Substitutions in a minibinder against a Blastopirellula methyltransferase domain protein

The target was a methyltransferase type 11 domain-containing protein from Blastopirellula, possibly a single domain of it. Its site combined an aromatic and aliphatic surface near the C-terminus with a neighboring patch rich in arginine and lysine. The binder was a helical protein of 75 residues. All structures and changes in binding described here were computed, not measured.

Target sequence: MDSMIDVSDVDFIDYGCKFGGSFSIGHQLGGKSGLGFDIRPEVVEEAVRRGHRAVVGDARELAIPDKSVRFSIMSHFLEHLPDLTSVEQAIATALRVSTDGIYLRGPMFDDEYLAQYGLKTYWSDWTGHPCHVTDKQVESILTKLGVEPSSYRIRWVRRIRNSGSRTIHPLDSPKDQQYYNAKLHPPKPRVAFTRKLYREWICIVALNNDPRLFSELYPGNLFLRTLAKCGYDL

Starting binder sequence: RELDDDELESLRRAQRLNERIQRVKARIRANYSEADEDELQDLEDEQLDILRKLFPDYYAKLGADGDSDLDDLDR

Predicted complex (target, then binder):
């Protein structure tokens, strides 16, 4: 008999929480208390050591009651799932358990476009990214799950202007390399892209018909937050 | 820690960028345009570059806490 996880004091769930860094997104959305999930016990143990509330769990099968938390957060999580079926199951879980909103964030996978120029991004070859889920596939999943287009918005961030970006590699670079380095990697053709490319997409789903949640695609004042956290007052 | 003159100049530049950033965000909220989004992302990229150099420990901690996995991987 599976018992439900008690989330009565939880405002947001952070899926694939790792060491707890994306709890800040839950606070940005207005949540006070979070609960992190990660399938890796050693990662959860470290998140707890760092002061975050976290438990071991699989996002596809969480025993969490319907509509029991305000927000679900999936930041750089979906691409670690094995396939699109798993991605759909994770998003369906977020839709089931959340009352106010869902925050989804992941890398852009422009694999086919870049490959025609002999290029790739470094995260396309990352061993830990088995599922190259795109923002368009996320939209298709949301539509399939009954989410109206007016209920979500997508913002693309961290523009990649040309192949000179250190995030771009030639196709014959080895796997699991981060920054391109001409001393270590094969020659890279210089290409000015014919469309806008970005490093990441962010999707916010507003579940309570409150469009003010979309303002969190343009979060507050990073400069003032940095000064406050670092002890400066200008 | 105390900031030296070069660091203070960088901080003032980040402050001026912040003022522009907030105005562009207000324009986008009033009437979205792709040109304003492009300007915003240019300004945010420049500000982040300055802030990472001024406060490397704080931004390293943000990356370790998972606020942006790609930022951690860019180092």
């Amino acid at each position: 008999m599976d018992s439900m996880i008690d989330v009565s004091d939880v405002d947001f769930i952070d899926y694939g929480c790792k060491f707890g860094g994306s709890f800040s997104i839950g606070h940005q959305l207005g949540g006070k208390s979070g609960l992190g999930f990660d399938i890796r016990p050693e990662v959860v143990e470290e998140a707890v050591r760092r002061g975050h509330r976290a438990v071991v769990g699989d996002a596809r099968e969480l025993a969490i009651p319907d509509k029991s938390v305000r927000f679900s957060i999936m930041s750089h999580f979906l691409e670690h799932l094995p396939d699109l079926t798993s991605v759909e199951q994770a998003i369906a879980t977020a839709l089931r358990v959340s009352t106010d909103g869902i925050y989804l964030r992941g890398p852009m996978f422009d694999d086919e476009y870049l490959a025609q120029y002999g290029l790739k991004t470094y995260w396309s070859d990352w061993t830990g990214h088995p599922c190259h889920v795109t923002d368009k596939q996320v939209e298709s999943i949301l539509t399939k799950l009954g989410v109206e287009p007016s209920s979500y918005r997508i913002r693309w961030v961290r523009r990649i202007r040309n192949s000179g970006s250190r995030t771009i590699h030639p196709l014959d670079s080895p796997k699991d390399q981060q920054y391109y380095n001409a001393k270590l990697h094969p020659p890279k053709p210089r290409v000015a892209f014919t469309r806008k490319l970005y490093r990441e997409w962010i999707c916010i789903v507003a579940l309570n018909n409150d469009p003010r949640l979309f303002s969190e695609l343009y979060p507050g004042n990073l400069f003032l937050r940095t000064l406050a956290k670092c002890g400066y007052d200008l | 820690r105390e900031l030296d003159d070069d660091e203070l100049e960088s901080l003032r530049r980040a402050q001026r960028l912040n003022e522009r950033i907030q105005r562009v965000k207000a324009r986008i909220r009033a009437n979205y345009s792709e040109a304003d989004e492009d300007e915003l992302q240019d300004l945010e990229d420049e500000q982040l570059d300055i802030l990472r150099k001024l406060f490397p420990d704080y931004y390293a901690k943000l990356g370790a806490d998972g606020d942006s996995d790609l930022d951690d991987l860019d180092r």

Each candidate carried one substitution and was compared with the baseline, the best design up to that point.

The first candidate was Asp69Gln, in a loop near the binder's C-terminus, where Asp69 formed a salt bridge with target Lys18 and lay against His76. With this substitution, the predicted affinity stayed about where it was. Gln69 hydrogen-bonded to target Arg225 instead, and binder Leu73 took over from Leu70 against His76. The tail apparently had alternative resting places of similar value. The baseline was kept.

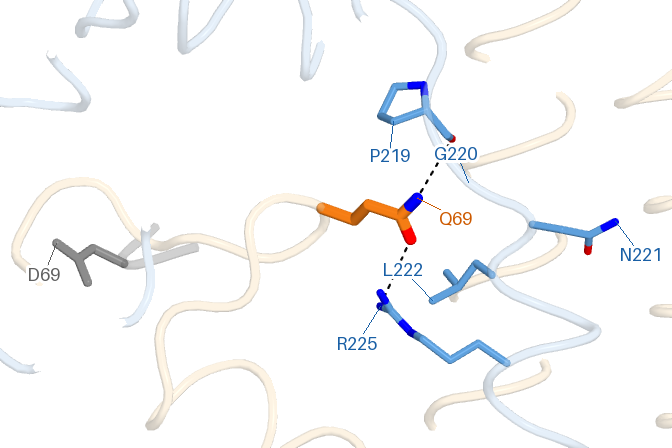
Asp69Gln near target Leu222 and Arg225, with the old binder overlaid on the new pose, the old side chain in gray, the new one in orange and target residues in blue. Throughout, dashed lines are the polar contacts of just the one model drawn; the text counts only contacts that most of the models share.

Ser68His changed the adjacent loop residue, which had no steady contact with the target. This variant would presumably bind on par with the baseline, and it was not retained. His68 rested against target Ile25 and Arg105, but binder Leu70 left His76, Pro107 and Trp123, so gains and losses may have canceled.

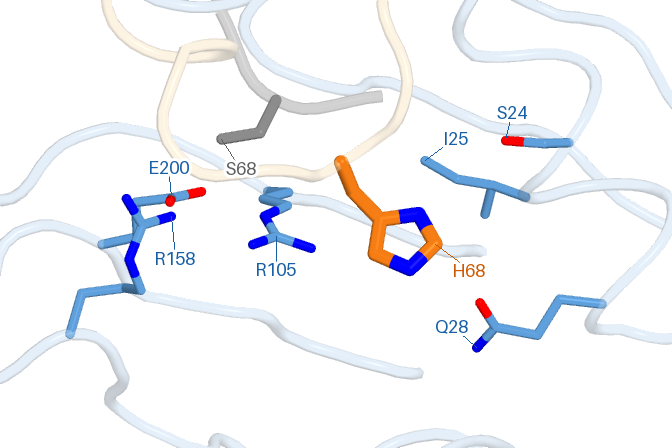
Ser68His with target Ile25 and Arg105.

Next came Arg75Phe, at the binder's last residue, which also lacked a lasting contact. It tended to leave modelled binding alone and was set aside. The ring lay against target Arg158, while binder Asp69 lost its partners, probably another even exchange.

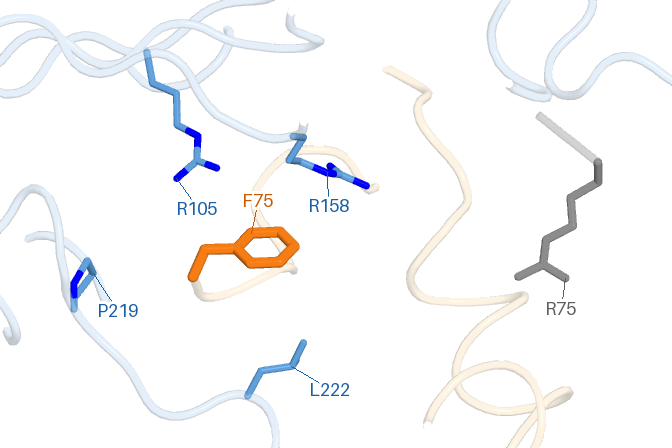
Arg75Phe near target Arg105 and Arg158, with the old binder overlaid.

Asp67Gly removed a loop side chain that held nothing on the target. The variant was predicted to bind about as well as the baseline, which stayed in place. Gly67 made no steady contact either, suggesting that neither the charge nor the added flexibility mattered much here.

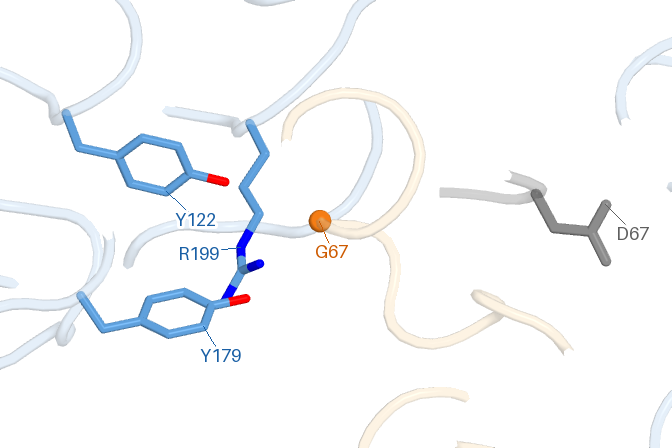
Asp67Gly near target Tyr122, Tyr179 and Arg199, with the old binder overlaid.

Gln41Glu lay in the binder's second helix, where Gln41 hydrogen-bonded to the backbone of target Trp156 and leaned on Tyr198. The substitution left it a stronger binder in the prediction and became the new baseline. In a shifted pose, Glu41 formed a salt bridge with target Arg159 and both touched and hydrogen-bonded to Tyr198. Glutamate is nearly the shape of glutamine, so it plausibly kept the fit while adding a charge suited to this basic patch.

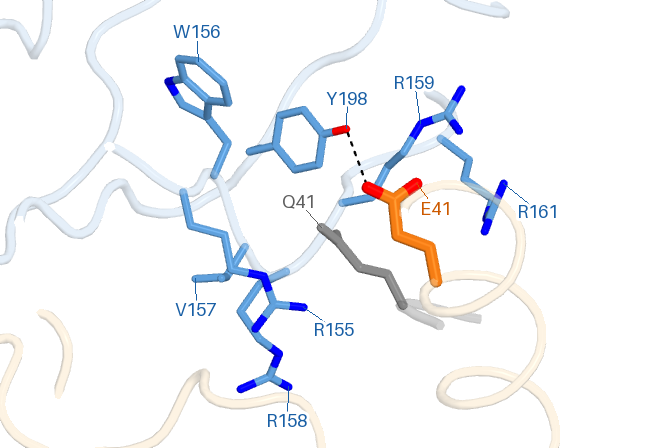
Gln41Glu with target Trp156, Arg159 and Tyr198.

Leu70Ile altered the binder's fourth helix, where Leu70 now rested on target Tyr122. The model suggested that affinity remained roughly where it was, and leucine was kept. The pose moved and Ile70 met target His76 and Glu200, consistent with a tail that had no single well-fitting pocket.

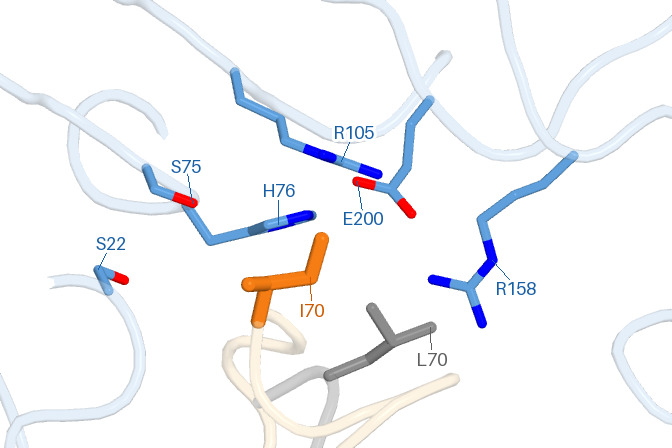
Leu70Ile near target His76 and Glu200, with the old binder overlaid.

Glu34Asp shortened an acid in the second helix that paired with target Lys196. With the shorter side chain, computed affinity was essentially unchanged, as was the baseline. The pose shifted and Asp34 had no steady partner. The lost salt bridge was probably worth little, as is common for pairs exposed to water.

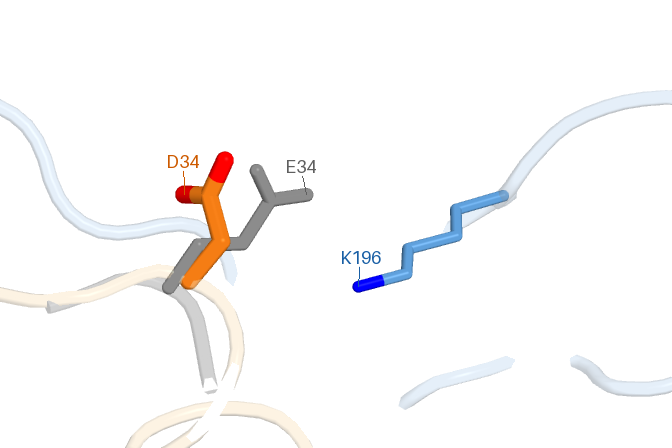
Glu34Asp with target Lys196.

Glu41Met replaced the glutamate that engaged target Arg159 and Tyr198. This variant would presumably show binding comparable to the baseline, so Glu41 stayed. Met41 still lay against Tyr198, and in the adjusted pose binder Asp38 took up the salt bridge with Arg159. The useful feature may therefore have been an acid reaching Arg159, whichever position supplied it.

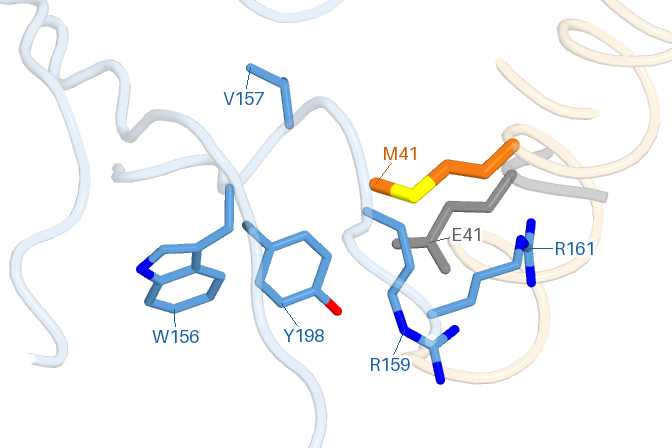
Glu41Met with target Arg159 and Tyr198.

Gln22Leu fell in the binder's first helix, where Gln22 only grazed target Gly220 and Asn221. It worsened predicted binding sharply and was rejected. The pose shifted, and Leu22 merely brushed Asn221. Such faint contacts did not explain so large a loss, although a hydrophobic side chain may be poorly suited beside this polar loop.

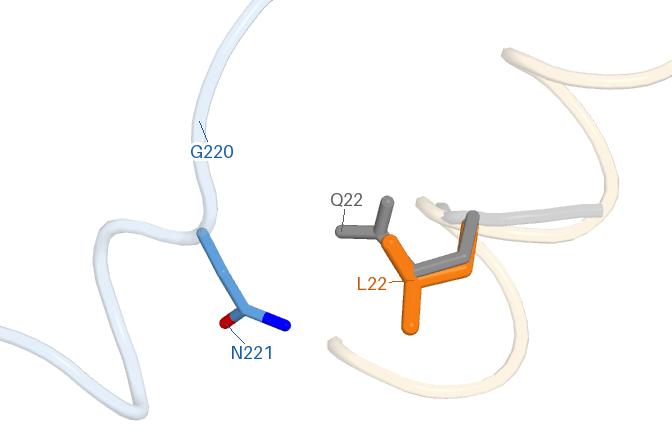
Gln22Leu with target Gly220 and Asn221.

Asp69Glu lengthened a loop residue that, in this baseline, scarcely reached target Gln178. The variant was expected to bind about as avidly as the baseline and was not adopted. In a shifted pose, Glu69 came only faintly into contact with target Arg105 and Arg158. As with glutamine at this position, the identity of the side chain seemed unimportant.

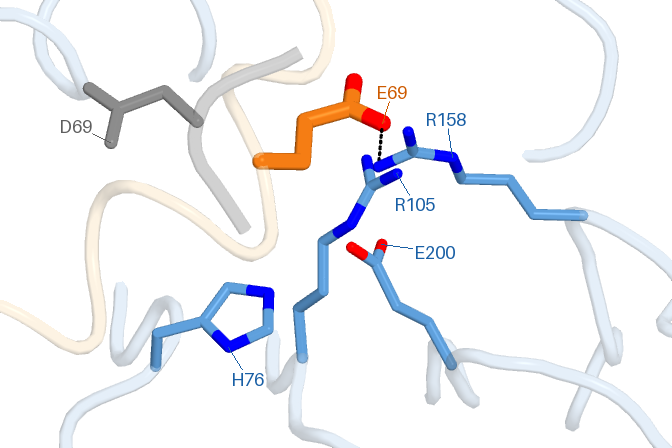
Asp69Glu near target Arg105 and Arg158, with the old binder overlaid.

Glu37Phe put a ring in the second helix, where Glu37 formed a salt bridge with target Arg155 and both hydrogen-bonded to and lay against Tyr218. The substitution left it a far weaker binder by prediction, and it was discarded. Phe37 still touched Tyr218 but could make neither polar interaction. The pose moved, and the salt bridges from binder Glu34 and Glu41 disappeared too. The carboxylate probably helped hold this helix in register with the basic patch, which nonpolar contact alone could not do.

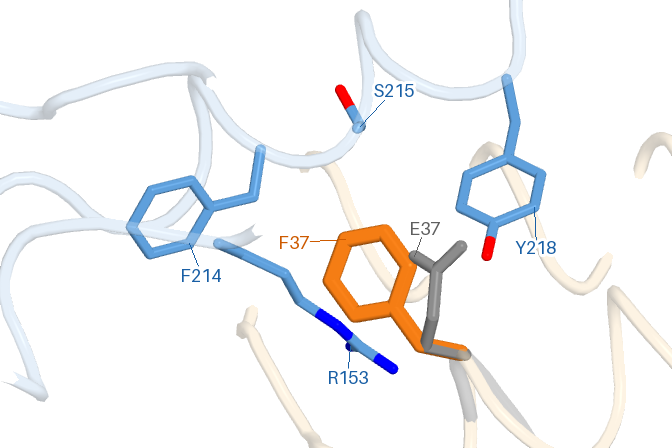
Glu37Phe near target Phe214 and Tyr218, with the old binder overlaid.

Arg29Val lay late in the first helix, where Arg29 rested on target Ser215 and hydrogen-bonded to the backbone of Tyr218. The model suggested higher affinity than before, and this candidate became the baseline. Val29 nestled against target Phe214, Ser215 and Tyr218. As the pose shifted, the binder's backbone at positions 28 and 29 hydrogen-bonded to target Arg153, and Glu41 gained Lys196 while Glu34 lost it. A compact, uncharged side chain likely suited the aromatic surface and let Arg153 approach without repulsion.

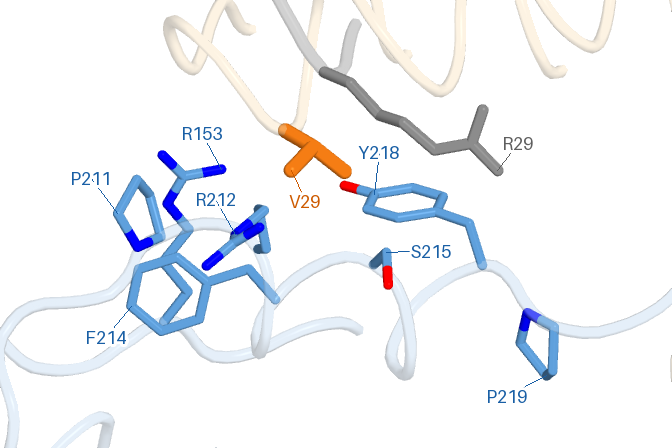
Arg29Val with target Arg153, Phe214, Ser215 and Tyr218.

Asp72Asn neutralized a residue of the fourth helix that only skimmed target Arg158 and Arg199. With asparagine there, predicted affinity held about level, and the baseline stood. Asn72 had no steady contact, suggesting that the original charge had contributed little.

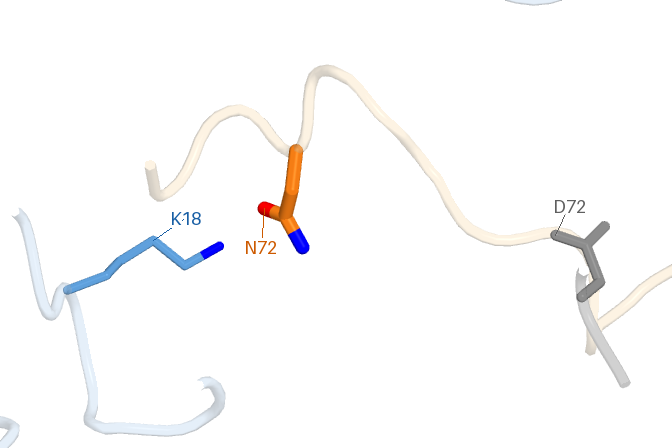
Asp72Asn near target Lys18, with the old binder overlaid.

Ile28Asp changed a residue of the first helix that lay on target Tyr218 and hydrogen-bonded through its backbone to Arg153. This variant would presumably bind much more weakly than the baseline, and it was dropped. The pose shifted and Asp28 held neither contact, while binder Tyr32 came to lie on Tyr218. Aspartate is costly to bury against a ring and unfavorable within helices, which probably outweighed any attraction to nearby arginines.

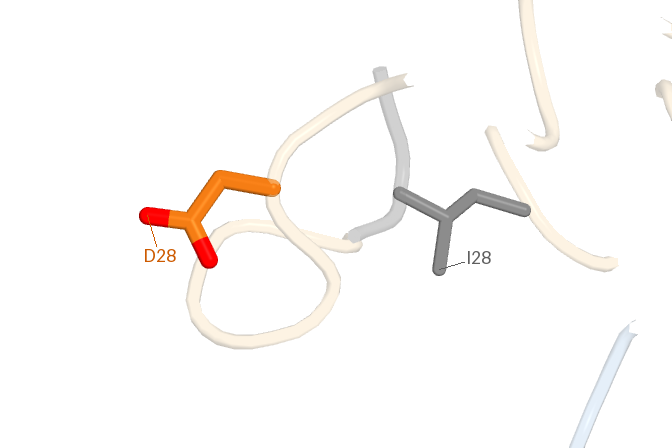
Ile28Asp with the old binder overlaid and no target residue close enough to be drawn.

Tyr32Pro sat in the loop after the first helix, where Tyr32 just reached target Arg153. It tended to leave computed binding much as it was, and was not carried forward. Pro32 settled against Arg153, but binder Val29 lost touch with Phe214. The loop evidently accommodated proline without a net benefit.

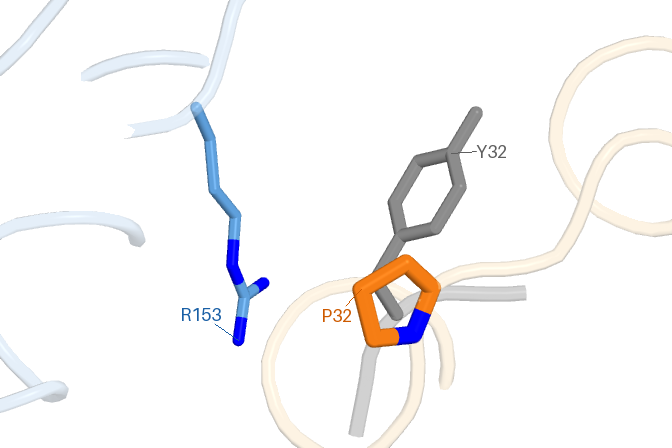
Tyr32Pro with target Arg153.

Asp38Glu extended an acid in the second helix that paired with target Lys196. The variant was predicted to bind about as well as the baseline, so aspartate remained. Glu38 had no steady contact. Since binder Glu41 also paired with Lys196, the lost bridge may have been redundant.

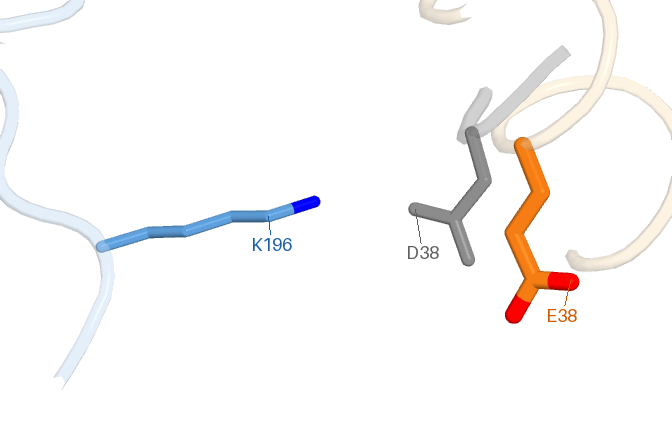
Asp38Glu with target Lys196.

The best design overall was Arg29Val + Gln41Glu. It was predicted to bind better than the starting design, and its interface was modelled with confidence.

Final binder sequence: RELDDDELESLRRAQRLNERIQRVKARIVANYSEADEDELEDLEDEQLDILRKLFPDYYAKLGADGDSDLDDLDR

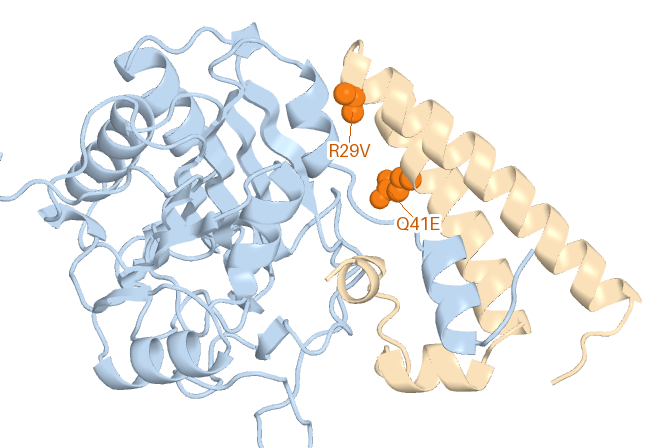
The final complex, with the target in pale blue, the binder in pale orange and the side chains of Val29 and Glu41 as orange spheres.

Taken together, the predictions favored nonpolar side chains around target Tyr218 and acids facing the basic patch. Binder position 28 suited a hydrophobic residue such as isoleucine, and position 29 a compact one such as valine, with their backbone available to target Arg153. Position 37 favored glutamate, linking target Arg155 and Tyr218. Position 41 favored glutamate near Arg159, although methionine served about equally when Asp38 supplied the charge. Binder Leu11, Ala14, Gln15, Asn18, Leu51, Phe55, Tyr58 and Tyr59 covered the target surface around Phe223, Thr226 and Cys230 in both the starting and final models, but they were never varied, so their preferences remained untested.

The predictions argued against aspartate at binder position 28, phenylalanine at 37 and leucine at 22, even though Gln22 made little contact. They offered little reason to adjust the length of the acids at 34 and 38, or to pursue single substitutions in the binder's C-terminal tail, where contacts changed readily without a clear change in predicted affinity.